# Notebook: a nanobody against a MarR-family regulator

The target is a MarR-family transcriptional regulator from Salisediminibacterium, possibly one domain of it. Proteins of this family typically bind DNA. The binder is a nanobody of 124 residues. All structures and outcomes here are computed; no experiment has tested any of them.

Target sequence: MSDEINHLLGYQLSLTAHLLQNEHNRRLSELDMTGAQSKAIYLLKRFGRQSQTALQERMYIKGSTMNGIIDSLDKKALIEKSDSASDRRVKEISLTESGIHMEEQIWGAIKELEEKLTSGLTDQEKEKMLEMLHTIQENVSDGHAIERK

Starting binder: QVQLQESGGGLVQAGGSLRLSCAASGRTSWLQEFGWFRQAPGKEREFVAAVFGSGGSTYYADSVKGRFTISRDNAKNTVFLQMNSLKPEDTAVYYCAGERYFGLLEYLGIRVYWGKGTQVTVSS

Modelled complex:
């Protein structure tokens, strides 16, 4: 009679991911940031000054989308652009002091969401859940190379 | 599951050289970028060098450009960091890292694997 869709782990993971994306986006909007902009900020902090091409590769997005993100961050004074000393056709991107501060605020929002997400879970339960999620991620990705969108 | 194992750290005088190795095992085709990060006492972990894809594109932090060279041996699943003209400021624990990127723009969409680290000490 009933199809127990709510019992399926894949369905529950998809629903959980959707709810988390919505809540994270809502918290980022309070900082006047989109998810894409926050990812660019994170990668600029992690790897430092890098070409726009390298950032686009790490963002895993189309060039037109990358340009829009860069333009928005530049207008917010969160990044600075420069020509590469070795190839003037190459734009290099780095965080400003304001961009570094924004990265700290974004991490603060991420940590607050993490605490809310794991409320009621013990450290052992969290560690076990991480292990299971990593296993599932490997199972569904099965070593395939990631293609660009 | 991906495992990363560093080797080649040690003590060296300023101006000297070291070569770090990082052996990758497990589902190494899962990873799109391999790199080196370092952490000095009391400081945040910082980027040093990376190689994207099968070894075509390389990237370096400004502080190491011209002195360090990253390379990859795809047959052995090993990444190397040749460090020349070492300075006391290069003293740190060096970590091998592997990255996989996802197209999840609303959330970070990155999976990072770390080695245990190897100590590099440059004496003046």
């Amino acid at each position: 009679m009933s199809d127990e869709i709510n019992h399926l782990l894949g369905y529950q993971l998809s629903l959980t991911a959707h709810l988390l994306q919505n809540e994270h986006n809502r918290r980022l909007s309070e900082l006047d940031m989109t998810g894409a902009q926050s990812k660019a900020i994170y990668l600029l902090k992690r790897f430092g000054r890098q070409s726009q091409t390298a950032l686009q590769e790490r963002m895993y997005i189309k060039g037109s989308t990358m340009n829009g993100i860069i333009d928005s961050l530049d207008k917010k004074a969160l990044i600075e652009k420069s020509d590469s000393a070795s190839d003037r056709r190459v734009k290099e991107i780095s965080l400003t002091e304001s961009g570094i501060h924004m990265e700290e605020q974004i991490w603060g929002a991420i940590k607050e969401l993490e605490e809310k997400l794991t409320s009621g879970l013990t450290d052992q339960e969290k560690e076990k859940m991480l292990e299971m999620l990593h296993t599932i991620q490997e199972n569904v990705s099965d070593g395939h190379a990631i293609e660009r969108k | 599951q991906v495992q990363l194992q560093e080797s080649g750290g040690g003590l060296v005088q300023a101006g000297g050289s070291l070569r770090l190795s990082c052996a990758a095992s497990g589902r190494t085709s899962w990873l799109q970028e391999f790199g080196w990060f370092r952490q000095a006492p009391g400081k945040e972990r910082e980027f040093v060098a990376a190689v994207f894809g099968s070894g075509g594109s390389t990237y370096y932090a400004d502080s190491v450009k011209g002195r360090f060279t990253i390379s990859r041996d795809n047959a052995k699943n090993t990444v190397f960091l040749q460090m020349n003209s070492l300075k006391p400021e290069d003293t740190a624990v060096y970590y091998c890292a592997g990255e996989r990127y996802f197209g999840l723009l609303e959330y970070l969409g990155i999976r990072v694997y770390w080695g245990k680290g190897t100590q590099v000490t440059v004496s003046s």

The modelled binder covers a patch built mostly from target helices. One part is greasy and aromatic: A36, Y42, L43, F47. Around it sits a basic rim of K39, K45, R46, R49 and R58, with E57 as an acidic neighbor. A loop near the target's C-terminus adds S141 and I146, next to the acidic E138.

In the starting model, the binder's CDR3 loop lies over the greasy part, with L105 on A36 and I110 on Y42. Acidic binder residues meet the basic rim: E33 pairs with R58, E44 with K45, D62 with R49 and E99 with R46. From CDR1, R27 and W30 reach E138 and S141.

## 1. E99F and E106S

Both mutations are in CDR3. The binder's E99 forms a salt bridge with the target's R46, while E106 only grazes Q21, H24, N25 and G35.

The E99F and E106S candidate is scored against the starting design, and its predicted binding is judged better. It becomes the incumbent, carrying both mutations.

In the new model F99 lies against the target's F47, and S106 rests on Q21. Elsewhere Y59 loses its H-bond to E57. An aromatic ring against F47 may repay the lost salt bridge, but the two mutations can't be separated.

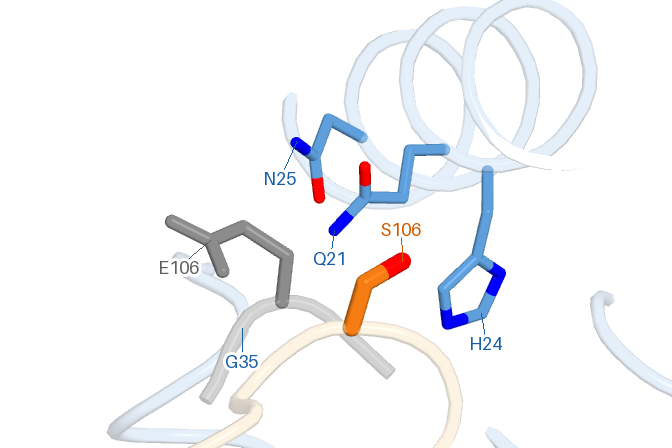
Close-up of E106S near the target's Q21, H24, N25 and G35, with the old side chain gray, the new one orange and the target's residues blue. In every panel, a dashed line is a polar contact in that particular model; the text goes by what most predictions agree on, which may be fewer bonds.

## 2. L105Y and G109E

These are two more CDR3 positions. L105 packs against the target's A36, and G109 sits close to K39 with little real contact.

Engagement of the target by the L105Y and G109E candidate is predicted to wane drastically. The incumbent stays.

The model settles on no reliable placement, so no new contacts can be read. Tyrosine is larger and more polar than leucine, which may suit the small A36 poorly; the added charge at 109 could equally be at fault.

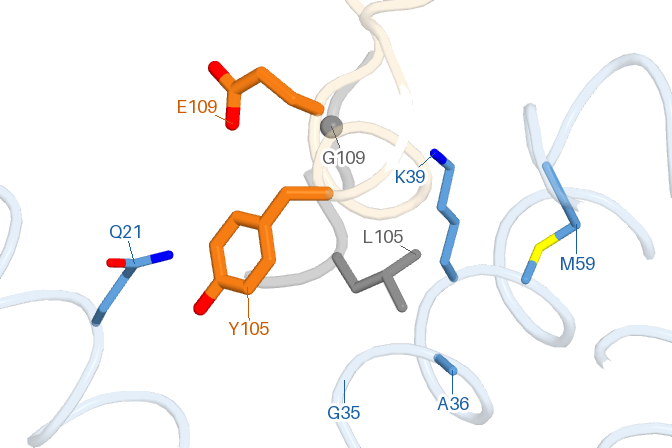
Close-up of L105Y and G109E, laid onto the earlier design's pose, with the target's Q21, G35, A36, K39 and M59.

## 3. Y101F and F102H

In CDR3, Y101 packs on the target's R58, and F102 makes an H-bond to K39 through its own backbone.

Carrying Y101F and F102H, the binder is expected to attach less firmly. The incumbent stays.

F101 still covers R58. H102 keeps the backbone H-bond and adds contact with I146. Farther along the loop, though, Y107 leaves the target's L20 and L113 for I110, and L108 drops a backbone H-bond to K39. Those losses may account for the result, without showing which mutation causes them.

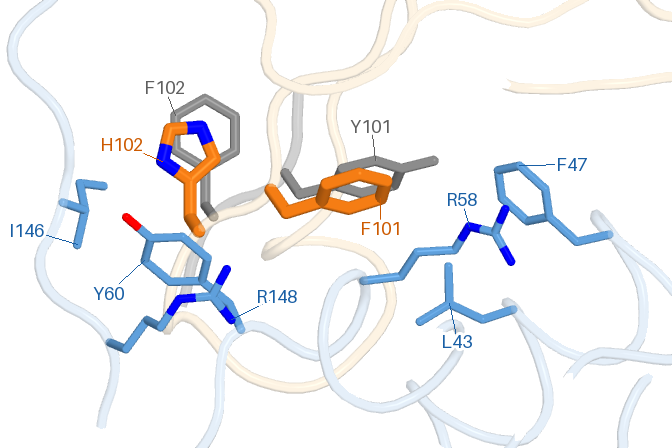
Close-up of Y101F and F102H with the target's L43, F47, R58, Y60, I146 and R148.

## 4. Q32N

Q32, in CDR1, makes only slight contact with the target's Y60.

The Q32N candidate is scored against the incumbent, and its predicted binding is judged better. N32 is carried forward.

The shorter N32 touches Y60 just as lightly. Elsewhere Y59 regains an H-bond to E57, while E33 no longer packs on F47, though its pairing with R58 is not reported lost. These small changes don't clearly explain the gain.

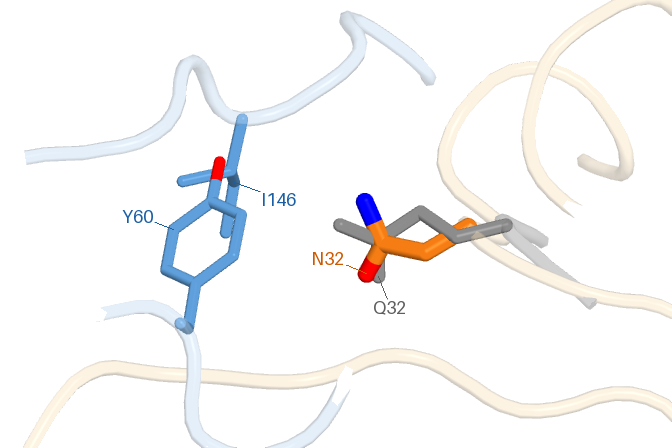
Close-up of Q32N beside the target's Y60 and I146.

## 5. F99I, S106G and I110P

All three positions are in CDR3. F99 packs on the target's F47, S106 on Q21, and I110 on Y42 and L43.

Engagement of the target by this triple candidate is predicted to wane sharply. The incumbent stays.

I99 still meets F47, and P110 still meets Y42 and L43, but G106 now only skims Q21 and K39. Y101 gains an H-bond to R58 and loses its packing on Y60; R27 loses its H-bond to the backbone of E138. Isoleucine has no ring to set against F47, which may be part of the cost, but the three mutations are not isolated.

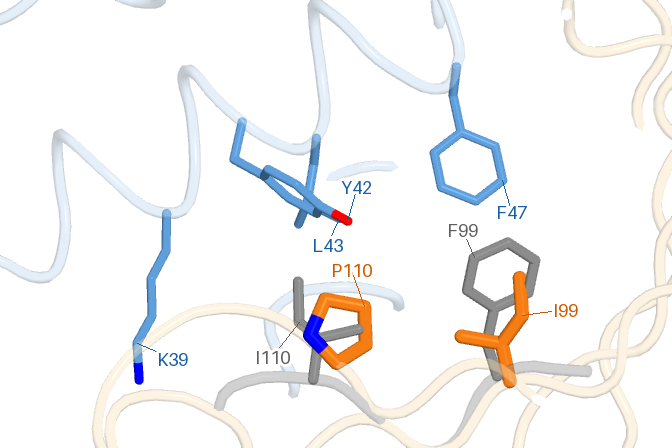
Close-up of F99I and I110P with the target's K39, Y42, L43 and F47.

## 6. F52N, G103F and Y107L

F52, in CDR2, packs on the target's E57. In CDR3, G103 makes a backbone H-bond to K39, and Y107 packs on L20, H24 and L113.

Carrying F52N, G103F and Y107L, the binder is expected to attach far less firmly. The incumbent stays.

The whole pose changes. N52 forms an H-bond with E57, F103 packs on K39 and L43, and L107 lands on the target's W107 and I110. Replacing glycine with a bulky phenylalanine may help to displace the loop, though any of the three could contribute.

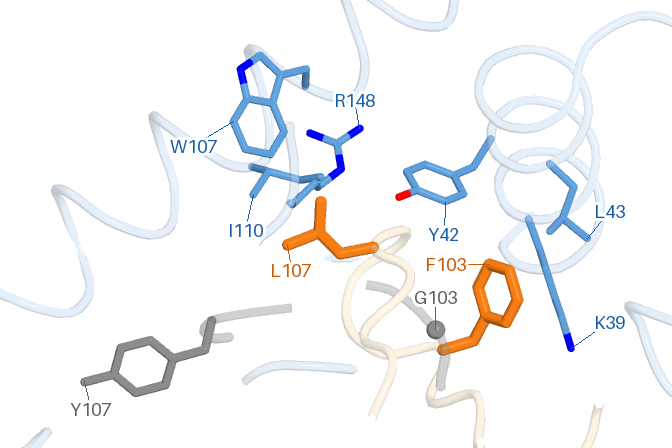
Close-up of G103F and Y107L, the old binder laid onto the new pose, with the target's K39, Y42, L43, W107, I110 and R148.

## 7. L31I, G53W and Y107L

L31 in CDR1 and G53 in CDR2 have no steady contact with the target. Y107 packs on L20, H24 and L113, as before.

The L31I, G53W and Y107L candidate is scored against the incumbent, and its predicted binding is judged better. All three mutations are carried forward.

The pose shifts. I31 and W53 still have no steady contact, while L107 now packs on the target's Y42. E33 packs on F47, F52 adds R58 and F99 adds R46. In exchange, Q1's packing on E138, R27's H-bond to the E138 backbone and Y59's H-bond to E57 disappear. The broader contact with F47, R46 and R58 may outweigh those losses, but no single mutation earns the credit.

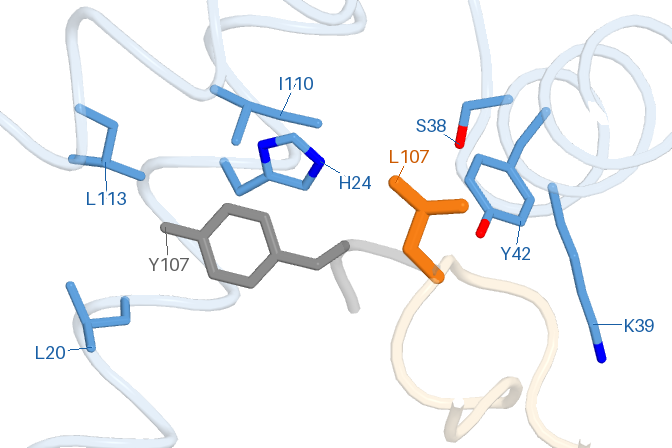
Close-up of Y107L with the target's L20, H24, S38, K39, Y42, I110 and L113.

## 8. S106G

S106, in CDR3, now lies only lightly against the target's Q21, G35 and K39.

Engagement of the target by the S106G candidate is predicted to wane. The incumbent stays.

G106 remains near G35 and K39 but loses touch with Q21, while W30 gains packing on E138. Glycine has no side chain to offer Q21 and makes the loop more flexible, either of which could explain the drop.

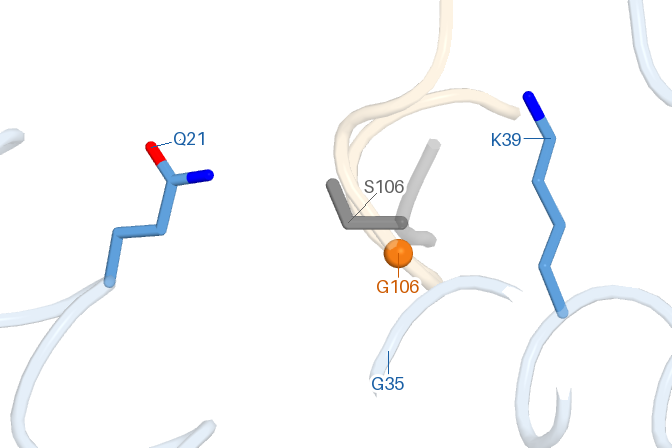
Close-up of S106G with the target's Q21, G35 and K39.

## 9. F99D, F102Y and G103R

In CDR3, F99 packs on the target's R46 and F47, F102 holds K39 with a backbone H-bond, and G103 skims Y60, E147 and K149.

Carrying F99D, F102Y and G103R, the binder is expected to attach far less firmly. The incumbent stays.

The predicted placement is too uncertain for contacts to be read. Aspartate lacks the greasy ring that F99 sets against F47, a plausible part of the loss, but the trio leaves the cause open.

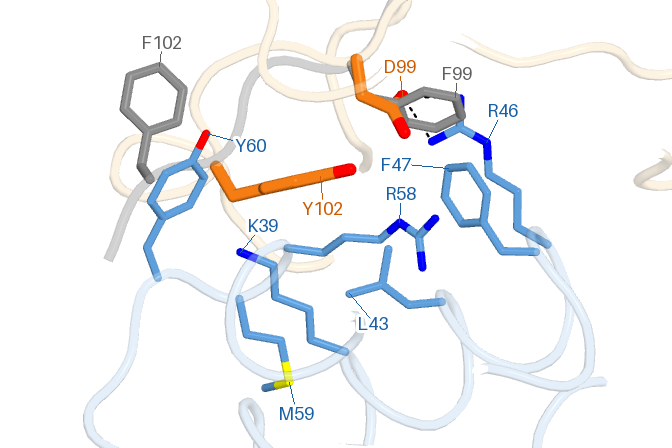
Close-up of F99D and F102Y with the target's K39, L43, R46, F47, R58, M59 and Y60.

## 10. Y59F

Y59, in CDR2, packs on the target's A54. In the incumbent it makes no H-bond to E57.

The Y59F candidate is scored against the incumbent, and its predicted binding is judged equivalent. The incumbent stays, with Y59.

F59 packs on A54 in the same way, and F52 now touches A54 too. The ring appears to do the work here, with the hydroxyl adding little.

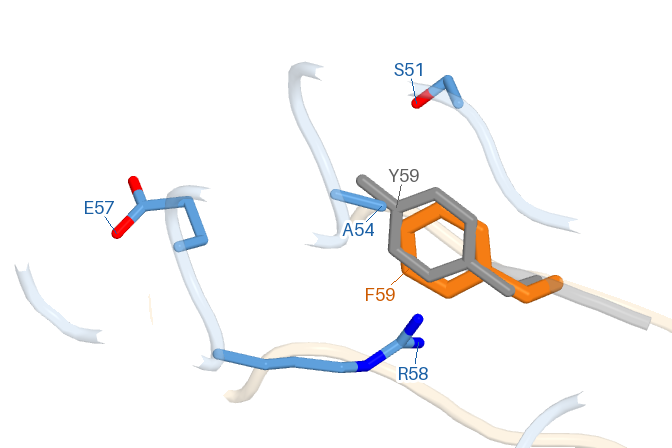
Close-up of Y59F with the target's S51, A54, E57 and R58.

## 11. F102Y

F102 contributes its backbone H-bond to the target's K39.

Engagement of the target by the F102Y candidate is predicted to persist essentially unchanged. The incumbent stays, with F102.

Y102 makes the same backbone H-bond. Since that bond doesn't come from the side chain, an added hydroxyl plausibly matters little.

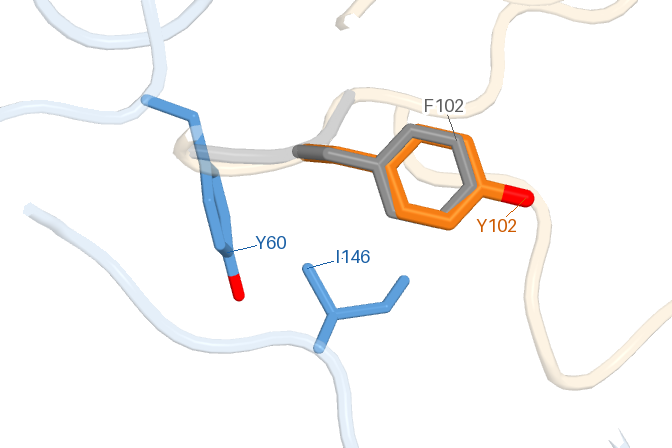
Close-up of F102Y near the target's Y60 and I146.

## 12. Y101S and I110L

In CDR3, Y101 packs on the target's R58 and Y60, and I110 on K39, Y42 and L43.

Carrying Y101S and I110L, the binder is expected to attach less firmly. The incumbent stays.

S101 forms H-bonds with K39 and with the backbone of R58 and M59, and packs on M59. L110 keeps K39 and Y42 but gives up L43. Y59 also regains its H-bond to E57. The new polar contacts may not repay the lost aromatic surface at 101, though I110L could share the blame.

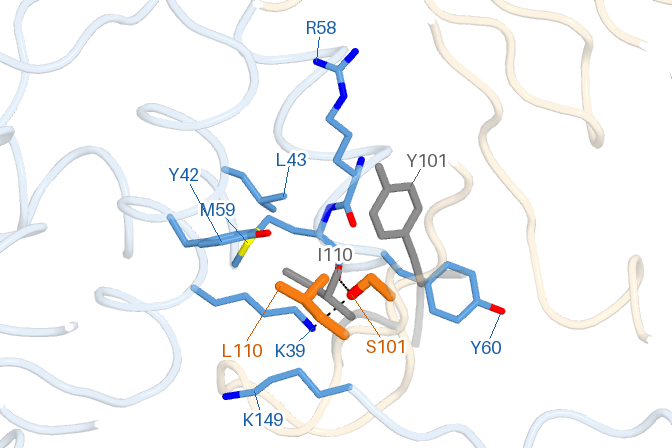
Close-up of Y101S and I110L with the target's K39, Y42, L43, R58, M59, Y60 and K149.

## 13. Y101Q

Here Y101 changes alone; its ring packs on the target's R58 and Y60.

The Y101Q candidate is scored against the incumbent, and its predicted binding is judged worse. The incumbent stays.

Q101 forms H-bonds with K39 and the backbone of R58 and still packs on Y60, but its packing on R58 is gone. Nearby, F99 comes off R46, and F102 loses its backbone H-bond to K39. Glutamine has no aromatic ring to lay against R58, a likely reason for the loss.

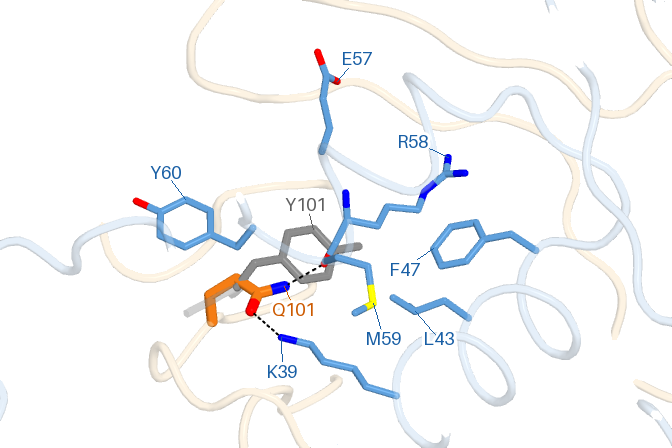
Close-up of Y101Q with the target's K39, L43, F47, E57, R58, M59 and Y60.

## 14. F99R, Y101S and L107P

All three are in CDR3: F99 packs on the target's R46 and F47, Y101 on R58 and Y60, and L107 on Y42.

Engagement of the target by this candidate is predicted to wane severely. The incumbent stays.

The pose shifts. R99 packs on F47 and R58, S101 keeps only Y60, and P107 spreads over S38, K39, Y42 and I110. N32 gains an H-bond to Y60, but F102 loses its backbone H-bond to K39. R99 puts a positive charge beside the positive R58, and that repulsion probably hurts, alongside whatever the other two cost.

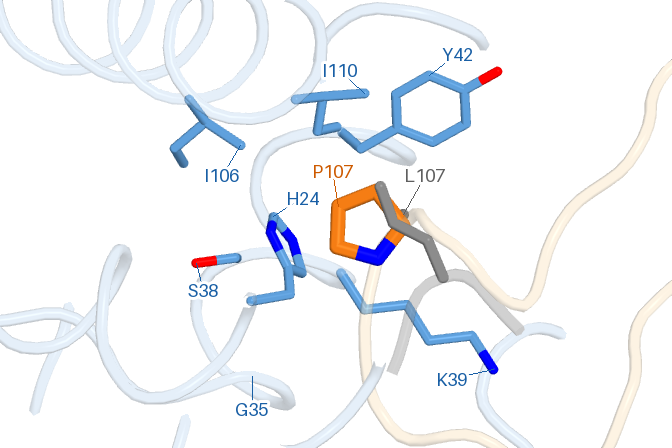
Close-up of L107P with the target's H24, G35, S38, K39, Y42, I106 and I110.

## 15. R27Y, F52Y and F99D

R27, in CDR1, has a salt bridge with the target's E138 and an H-bond to the backbone of S141. F52 packs on E57 and R58, and F99 on R46 and F47.

Carrying R27Y, F52Y and F99D, the binder is expected to attach far less firmly. The incumbent stays.

No trustworthy pose emerges, so the new contacts are unknown. Tyrosine has no positive charge to pair with E138, which may contribute, but the mutations can't be ranked.

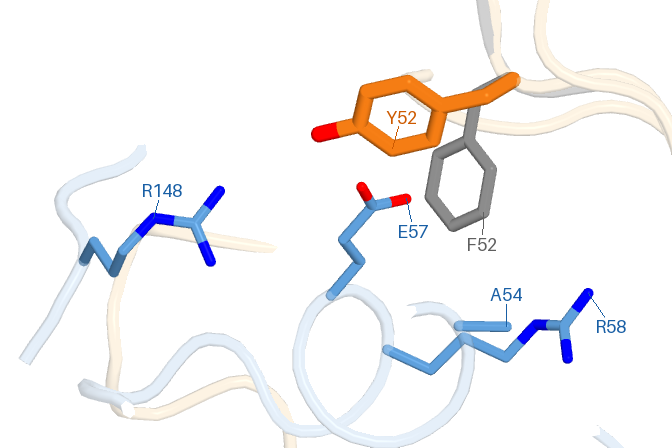
Close-up of F52Y, laid onto the earlier design's pose, with the target's A54, E57, R58 and R148.

## 16. W30I, F102P and G103N

W30, in CDR1, packs on the target's S141. In CDR3, F102 provides its backbone H-bond to K39, and G103 skims Y60, E147 and K149.

The W30I, F102P and G103N candidate is scored against the incumbent, and its predicted binding is judged far worse. The incumbent stays.

I30 has no steady contact, P102 keeps the backbone H-bond, and N103 packs on Y60. S57 and Y59 gain H-bonds to E57, while Y101 comes off Y60. Isoleucine is smaller than tryptophan and no longer reaches S141, a possible reason among three entangled changes.

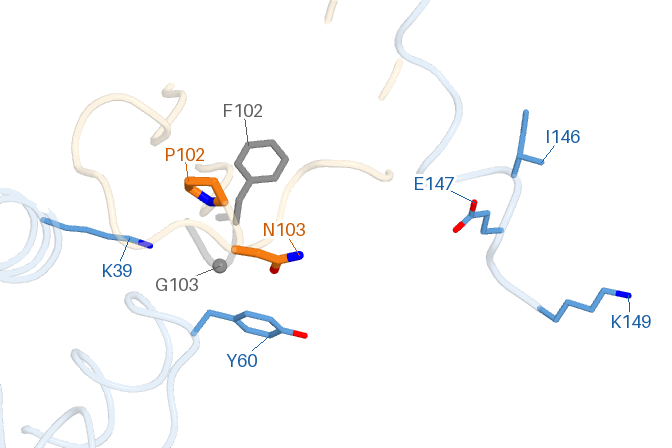
Close-up of F102P and G103N with the target's K39, Y60, I146, E147 and K149.

## The best design

The best design is the incumbent set by candidate 7. It carries L31I, Q32N, G53W, E99F, E106S and Y107L, and its predicted binding is far better than that of the start.

Final binder: QVQLQESGGGLVQAGGSLRLSCAASGRTSWINEFGWFRQAPGKEREFVAAVFWSGGSTYYADSVKGRFTISRDNAKNTVFLQMNSLKPEDTAVYYCAGFRYFGLLSLLGIRVYWGKGTQVTVSS

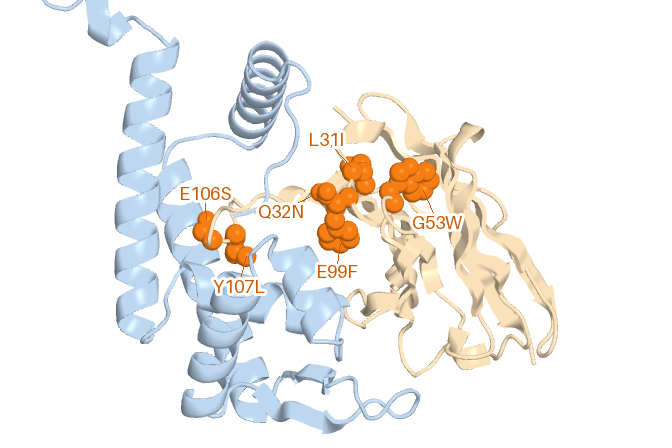
The whole final complex, with the target pale blue, the binder pale orange and the side chains that differ from the start shown as orange spheres.

## What this target wants from a binder

The predictions favor an aromatic, greasy CDR3 over the target's helices. At 99, phenylalanine suits R46 and F47; isoleucine, aspartate and arginine all appear in much weaker candidates, though never alone. At 101, keep tyrosine: glutamine alone lowers predicted binding, and the phenylalanine and serine combinations also lose. Polar contacts with K39 don't make up for the change.

Keep I110 over Y42 and L43, and L105 on A36; their replacements fail only in combinations, so these are cautious lessons. Leucine at 107 can sit on Y42, but it appears in both a stronger and a much weaker candidate. At 106, serine is favored over glycine. Position 102 accepts phenylalanine or tyrosine, while G103 is best left small, since every candidate that enlarges it loses, always alongside other mutations.

Outside CDR3, asparagine is favored over glutamine at 32, for reasons the contacts don't show. An aromatic ring at 59 is enough, with or without its hydroxyl. R27, W30 and F52 look worth keeping for E138, S141 and the E57/R58 pair, though none is tested alone. The acidic E33, E44 and D62 match the basic R58, K45 and R49, and remain untested.

Above all, avoid adding positive charge near R46 and R58, giving up the aromatic rings at 99 and 101, or counting a new H-bond as a gain when packing is lost to make it.